# Shaping a minibinder for a plant LYR protein

Our target is a Complex 1 LYR protein domain-containing protein from Mesangiospermae: MSGGATPSAAQILCLFRSLLRVAREFPDYNIREYTKRRTIDAFRQNCTLSDPSAISAAFSHGNSQLSLLQRQSLLYSLYAPQLLNVMELHSRL

We start from this 93-residue minibinder: SEETEKKKKLAKKIMIEALNKVLEKNPDLLSEEEVKEIKEQFKKAVDLALEVVSEIENGKDVDEAFEEAEKESDDPFMFFAAYHQILAILASN

Co-folded model of the target and the binder:
């Protein structure tokens, strides 16, 4: 989708909803709130764009951010519980 | 101080070990190229988070230090998570 046609309003709203959905599923409060704020701020900032090239670039960037967030959500859910176990192993020294 | 630097090195070790454990336990989660990229990005996020801690200890404004590091980060969600986890680890010592 990067560098392609100008996204529709429906595509932009779907991206917005996807980012918020992934954010809401994070178990950590701080990450949920950070991600929500970052997403809302990005959409507010981009709402004023009128240049089709700028809109397309912002949409491509947003999809890249969604991919990063989805990856981090999966990794965090797996490694965050391990942090306590690893910390306990080192404290027994 | 030497004690503070030892705690930071331990926090980094704990973070890296937790990720490595997850990746070793889940060999089909990511391709070998993705694992290499994730390990590199995660190490960078942890190093950046520790730089922020050091800057704050040396008197830099908390918001300024965080925002500057956020702009440097290739993956802001990974950085944010690493920063808060490192703070939690350092506080538990």
């Amino acid at each position: 989708m990067s560098g392609g046609a100008t996204p529709s309003a429906a595509q932009i709203l779907c991206l917005f909803r996807s980012l918020l959905r992934v954010a809401r599923e994070f178990p950590d409060y701080n990450i949920r709130e950070y991600t929500k704020r970052r997403t809302i701020d990005a959409f507010r900032q981009n709402c004023t764009l009128s240049d089709p090239s700028a809109i397309s670039a912002a949409f491509s960037h947003g999809n890249s951010q969604l991919s990063l967030l989805q990856r981090q959500s999966l990794l965090y859910s797996l490694y965050a519980p391990q942090l306590l176990n690893v910390m306990e192993l080192h404290s027994r020294l | 101080s030497e004690e503070t630097e030892k705690k930071k090195k331990l926090a980094k070790k704990i973070m890296i070990e937790a990720l490595n454990k997850v990746l070793e336990k889940n060999p089909d989660l990511l391709s070998e190229e993705e694992v290499k990229e994730i390990k590199e990005q995660f190490k960078k996020a942890v190093d950046l988070a520790l730089e922020v801690v050091s800057e704050i200890e040396n008197g830099k404004d908390v918001d300024e230090a965080f925002e500057e590091a956020e702009k440097e980060s290739d993956d802001p969600f990974m950085f944010f998570a690493a920063y808060h986890q490192i703070l939690a680890i350092l506080a538990s010592n």

The site is mostly helical. Binder helix 1 lies along the target from L78 to H90, the following loop and helix 2 meet target R71, L74, L75 and Y79, and helices 3 and 4 cover the area around target I31, Y34 and Y76. All structures and outcomes here are computed, not measured, and real binding may differ.

Each design adds mutations to the best so far, which we call the working design.

## Helix 1 and its surroundings

Let's begin with M15H and L30M. Binder M15 rests on target L83, while L30 grazes target L75. The pair scores far below our starting design. No reliable placement of the binder emerges, so contacts cannot tell us why.

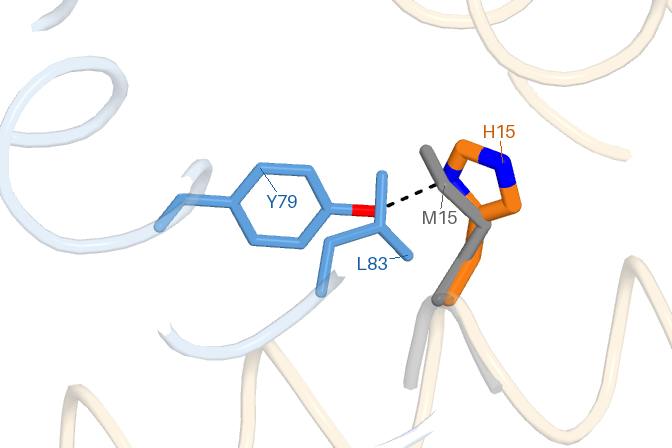
M15H near target Y79 and L83, with the old side chain gray, the new one orange and target residues blue. In every panel, a dashed line is a polar contact in that particular model; the discussion ignores those that don't recur across predictions.

Now take A18T, V22M and F77S. A18 touches target Q82 and L83, V22 meets target L78 and Y79, and F77 spreads across a target patch including Y34, T35 and L69. This is expected to reduce affinity sharply. T18 and M22 keep their partners, but S77 hardly reaches the target, making the lost ring a likely cause.

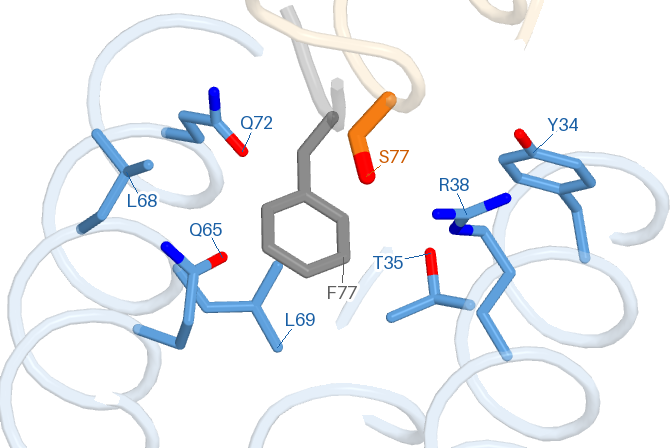
F77S with target Y34, T35, R38, Q65, L68, L69 and Q72.

What about V22A, F66I and D75E? V22 sits against target L78 and Y79, F66 against target Y34, and D75 against target L68 and R71. The score is essentially unchanged, and we keep the starting design. A22 retains its partners, E75 still pairs with target R71, and I66 loses contact, suggesting that ring is dispensable.

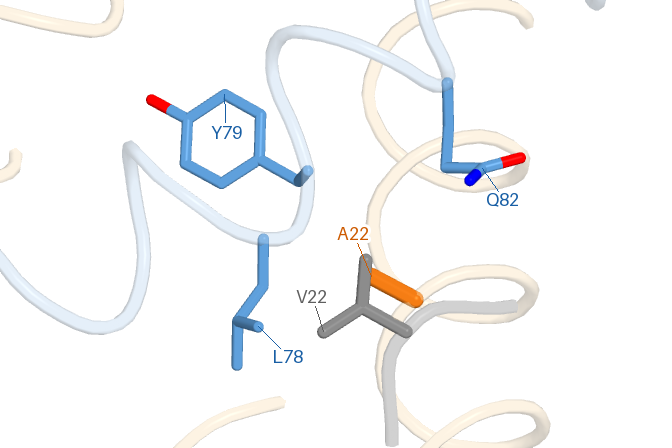
V22A beside target L78, Y79 and Q82.

## The loops and helix 4

Consider L30F and D75N. L30 only brushes target L75; D75 touches target L68 and forms a salt bridge with target R71. The pair is expected to enhance affinity and gives us a new working design. F30 lies against target R71, L74 and L75, while N75 gives up the salt bridge. The larger ring plausibly covers those leucines better, though either mutation could contribute.

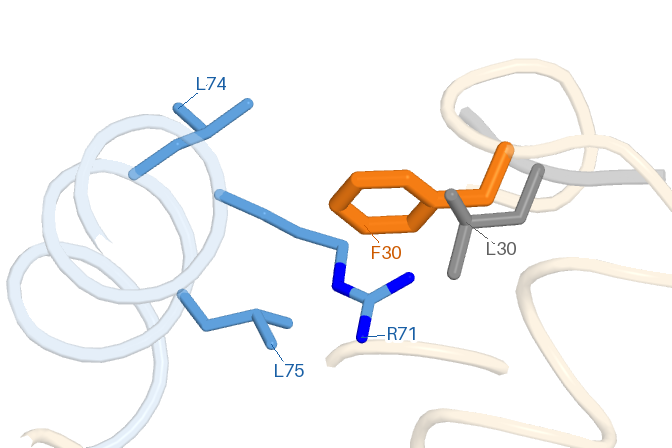
L30F with target R71, L74 and L75.

Next come L29R, A81R and Q85G. L29 touches target L74, A81 sits against target I31 and Y76, and Q85 now hydrogen-bonds to target Y79. The result scores far below the working design. R29 keeps its partner, R81 trades target I31 for Y79, and G85 loses the hydrogen bond. Arginine may crowd a tight spot, and glycine may loosen the helix.

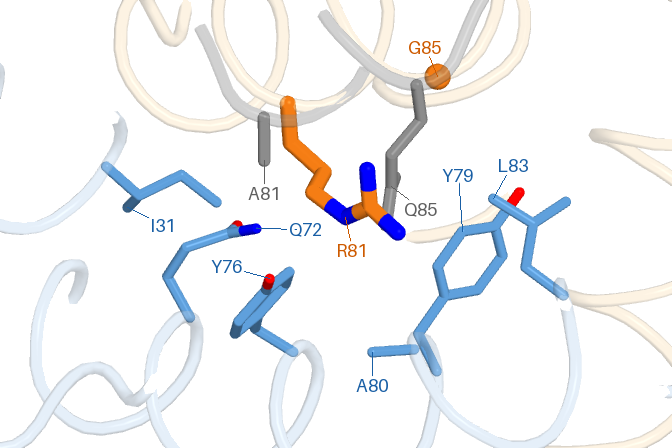
A81R and Q85G among target I31, Q72, Y76, Y79, A80 and L83.

We turn to K9A, F77L and Q85D. K9 has no stable partner, F77 touches target T35, R38 and residues from Q65 to Q72, and Q85 meets target Y79 and L83. This scores above the working design, so all three carry forward. L77 keeps target T35 and reaches F26, I31 and Y76; D85 touches only target L83, and A9 stays clear. Leucine may suit that hydrophobic cluster, but its effect isn't isolated.

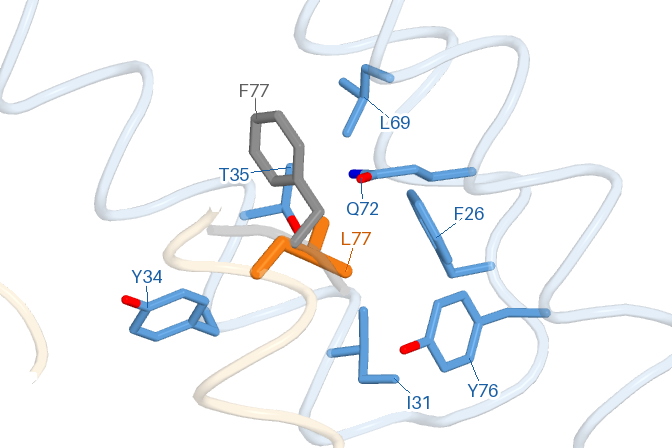
F77L among target F26, I31, Y34, T35, L69, Q72 and Y76.

Here are I14W, L19E and F42L. I14 contacts target V86, M87 and H90, L19 touches target L75, and F42 leans on target Y79. Together they are expected to reduce affinity. W14 keeps the same partners, E19 moves against target Y79, and L42 scarcely reaches it. A charge beside a less well covered tyrosine may be the cost.

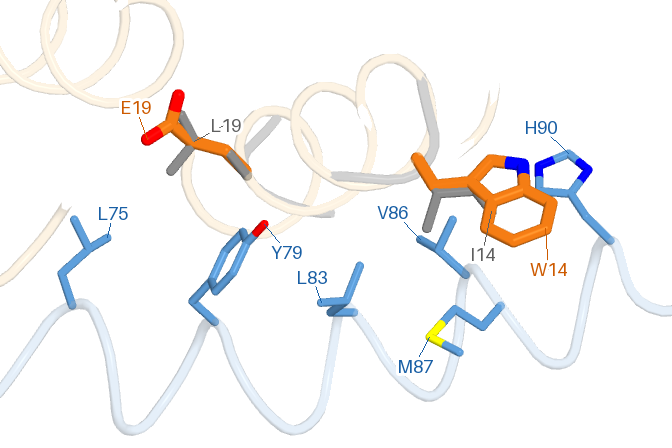
I14W and L19E with target L75, Y79, L83, V86, M87 and H90.

Suppose we make F30L, N75D and L77F, restoring three starting residues. F30 covers target R71, L74 and L75, N75 now hydrogen-bonds to target Q72, and L77 occupies the cluster around target F26. The score falls far below the working design's. D75 keeps the bond, but L30 leaves both target leucines and F77 loses target F26, I31 and Y76, which points to hydrophobic fit.

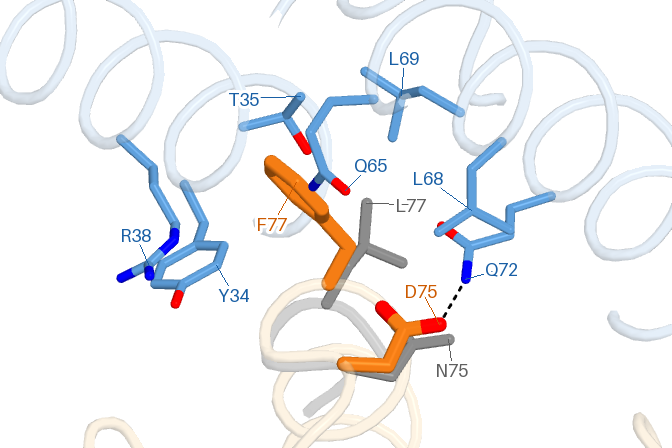
L77F and N75D with target Y34, T35, R38, Q65, L68, L69 and Q72.

## Along the target from R71 to H90

I14M and E34D alter the binder's contacts with target V86, M87 and H90, and with target R71, respectively. Predicted affinity stays about level, and neither is kept. M14 holds the same partners, and D34 adds a salt bridge to target R71. Such bridges may earn little where water competes for the charges.

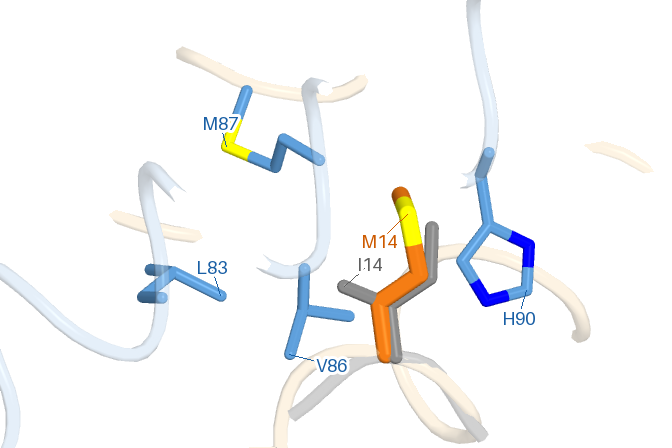
I14M beside target L83, V86, M87 and H90.

Now we combine L19F, F30L and E34G. L19 touches target L75, E34 touches target R71, and F30 touches both plus target L74. This is expected to reduce affinity greatly. F19 adds target Y79, but L30 and G34 largely disengage, and binder E37, I38 and Q41 lose target R71. The grip around that arginine appears to unravel.

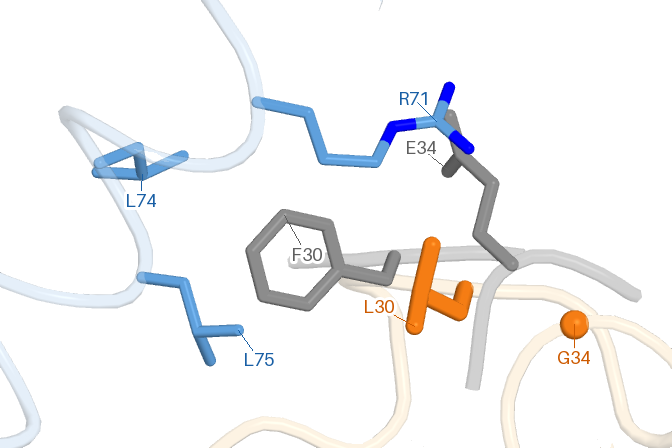
F30L and E34G near target R71, L74 and L75.

Try F30Y, F42I and D85F, where F30 covers target R71, L74 and L75, F42 meets target Y79, and D85 meets target L83. We land far below the working design. Y30 retains only target L75, I42 just skims target Y79, and F85 gains no partner. Even an added hydroxyl may disturb the loop, although the missing ring at 42 could matter as much.

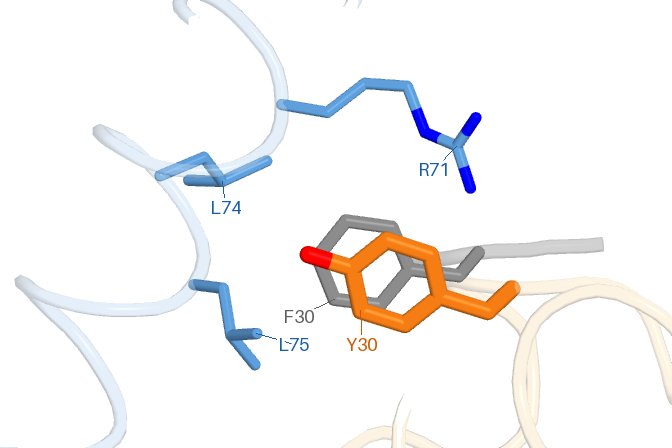
F30Y with target R71, L74 and L75.

E17Y and N75S change two hydrogen-bonding residues: E17 bonds to target H90 while touching V86, and N75 bonds to target Q72. The design scores below the working one. S75 preserves its bond and Y17 does not, so the lost link to target H90 is the likelier explanation.

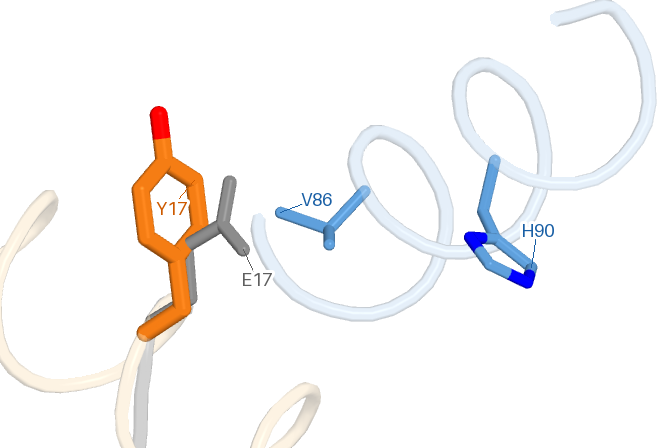
E17Y beside target V86 and H90.

## Around target Y34 and Y79

Look at L77I and F80A. L77 touches target F26, I31, T35 and Y76, and F80 lies over target N30, I31 and Y34. Expected affinity hardly moves, and the working design stands. I77 contacts target F26, Y34 and T35, while A80 keeps only target Y34. Binder F66 returns to that tyrosine, perhaps compensating.

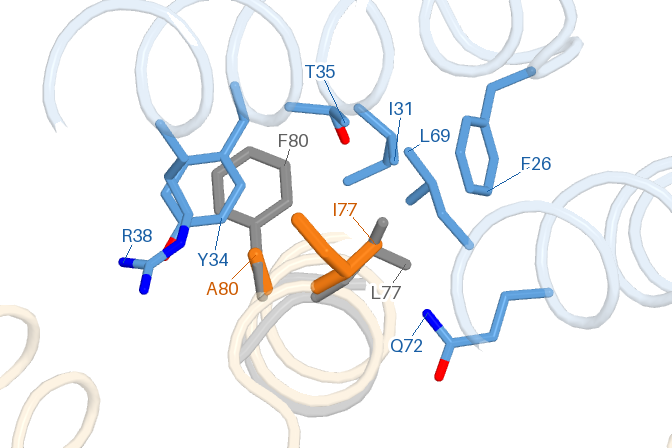
L77I and F80A among target F26, I31, Y34, T35, R38, L69 and Q72.

With I14A, F30M and F42D, we change the residues facing target V86, M87 and H90; target R71, L74 and L75; and target Y79. A large reduction in affinity is predicted. A14 keeps only target M87, M30 only target R71, and D42 has no lasting contact. Thinning three hydrophobic patches at once is probably too much.

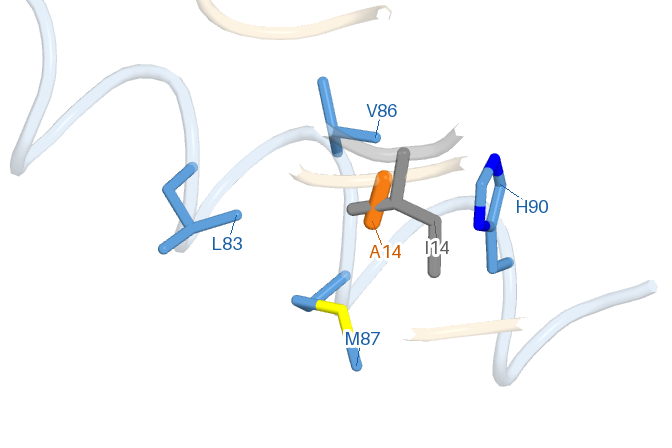
I14A with target L83, V86, M87 and H90.

Next we have E70W and S92E. E70 hydrogen-bonds to target Y34 and forms a salt bridge with target R38; S92 grazes target M87. This scores far below the working design. E92 settles against target M87 and W70 still touches target Y34, but both polar links vanish. Bulk seems a poor substitute for them.

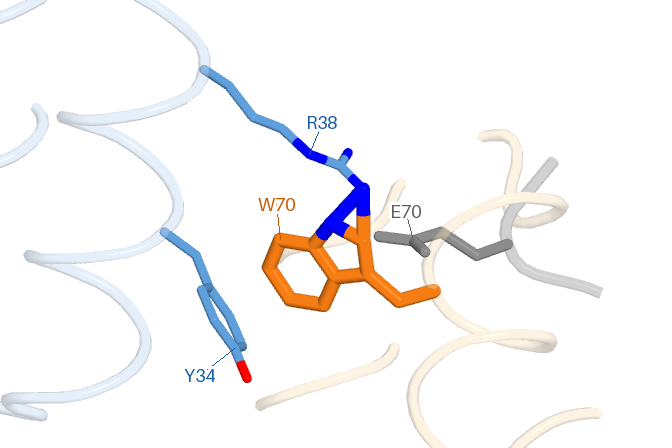
E70W beside target Y34 and R38.

How about Q41Y and F42S? Q41 hydrogen-bonds to target R71, and F42 rests on target Y79. The mutations are expected to reduce affinity. Neither new side chain holds a contact, so helix 2 has presumably lost useful support.

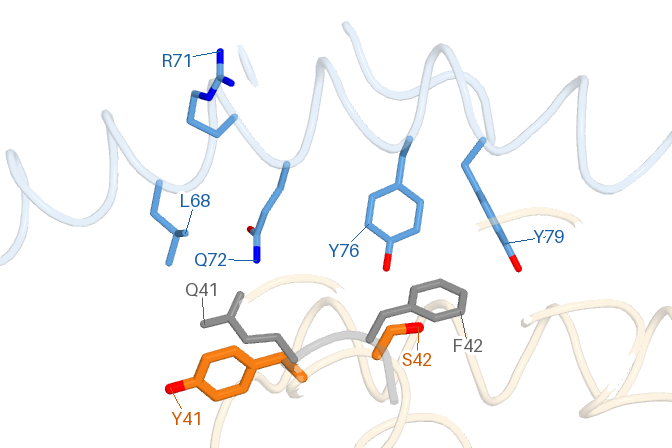
Q41Y and F42S near target L68, R71, Q72, Y76 and Y79.

## The faces of helices 4 and 1

Take P76I, L77Q and I89Y. P76 touches target R38, L77 sits in the cluster around target F26, and I89 touches target M87. The combination scores far below the working design. Y89 keeps its partner, I76 disengages, and Q77 touches only target F26 and L69. A polar amide probably suits this greasy spot poorly.

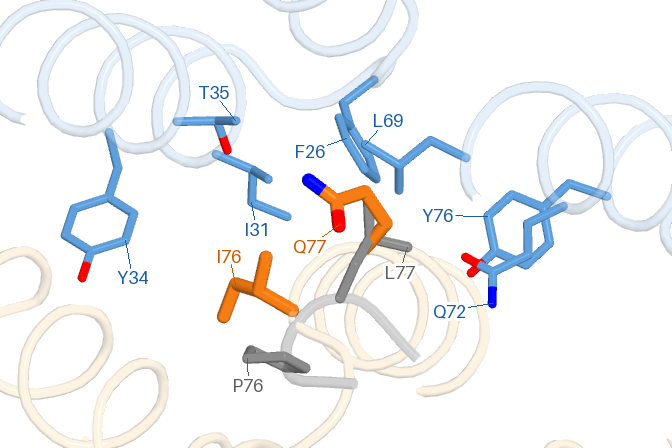
L77Q and P76I among target F26, I31, Y34, T35, L69, Q72 and Y76.

M78T and A81P replace two neighbors of target Y76, with A81 also touching target I31. Predicted affinity drops steeply. T78 hydrogen-bonds to target Q72 as binder N75 loses that bond, and P81 keeps alanine's partners. Proline inside a helix breaks backbone hydrogen bonding, so distortion is a reasonable suspect.

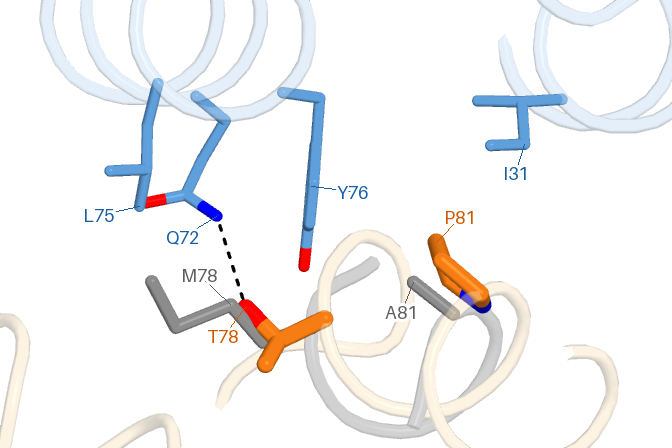
A81P and M78T with target I31, Q72, L75 and Y76.

Now consider A18W, D85W and S92I. A18 nestles among target Y79, Q82, L83 and V86, D85 touches target L83, and S92 brushes target M87. The design scores far below the working one. W18 adds a hydrogen bond to the backbone of target Y79, W85 extends to target I31 and Y76, and I92 makes no stable contact. Binder E17 loses target V86 and H90, hinting that the big rings wedge helix 1 away.

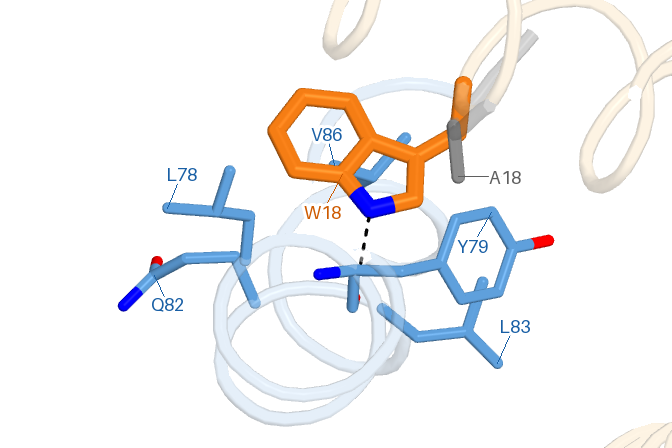
A18W among target L78, Y79, Q82, L83 and V86.

## The whole interface

The best design carries K9A, L30F, D75N, F77L and Q85D, and scores far above the start, with a confidently predicted interface. Its sequence is: SEETEKKKALAKKIMIEALNKVLEKNPDLFSEEEVKEIKEQFKKAVDLALEVVSEIENGKDVDEAFEEAEKESDNPLMFFAAYHDILAILASN

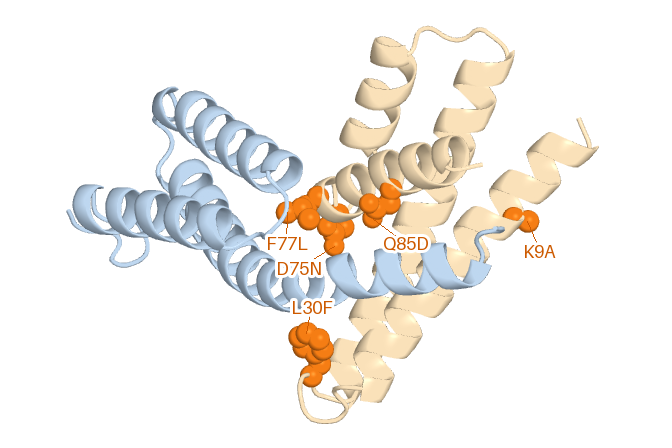
The final complex, target pale blue and binder pale orange, with side chains that differ from the start as orange spheres.

So what does this target want? Since mutations always came in groups, our reading of each position is an inference. The predictions favor well-fitted hydrophobic side chains: phenylalanine at binder position 30 over target L74 and L75, phenylalanine at 42 against target Y79, and leucine or isoleucine at 77 toward target F26. At binder position 14, isoleucine or methionine covers target V86, M87 and H90.

Around these, they favor keeping polar links from binder E70 to target Y34 and R38, and from binder E17 to target H90. Alanine suits the close approaches at binder positions 18 and 81, while the rings at 66 and 80 look negotiable.

The predictions argue against shrinking binder residues 30 or 42, placing polar side chains at 77, crowding 18 or 81, and putting proline or glycine in the middle of helix 4. Extra bulk or another salt bridge is no guarantee of higher predicted affinity.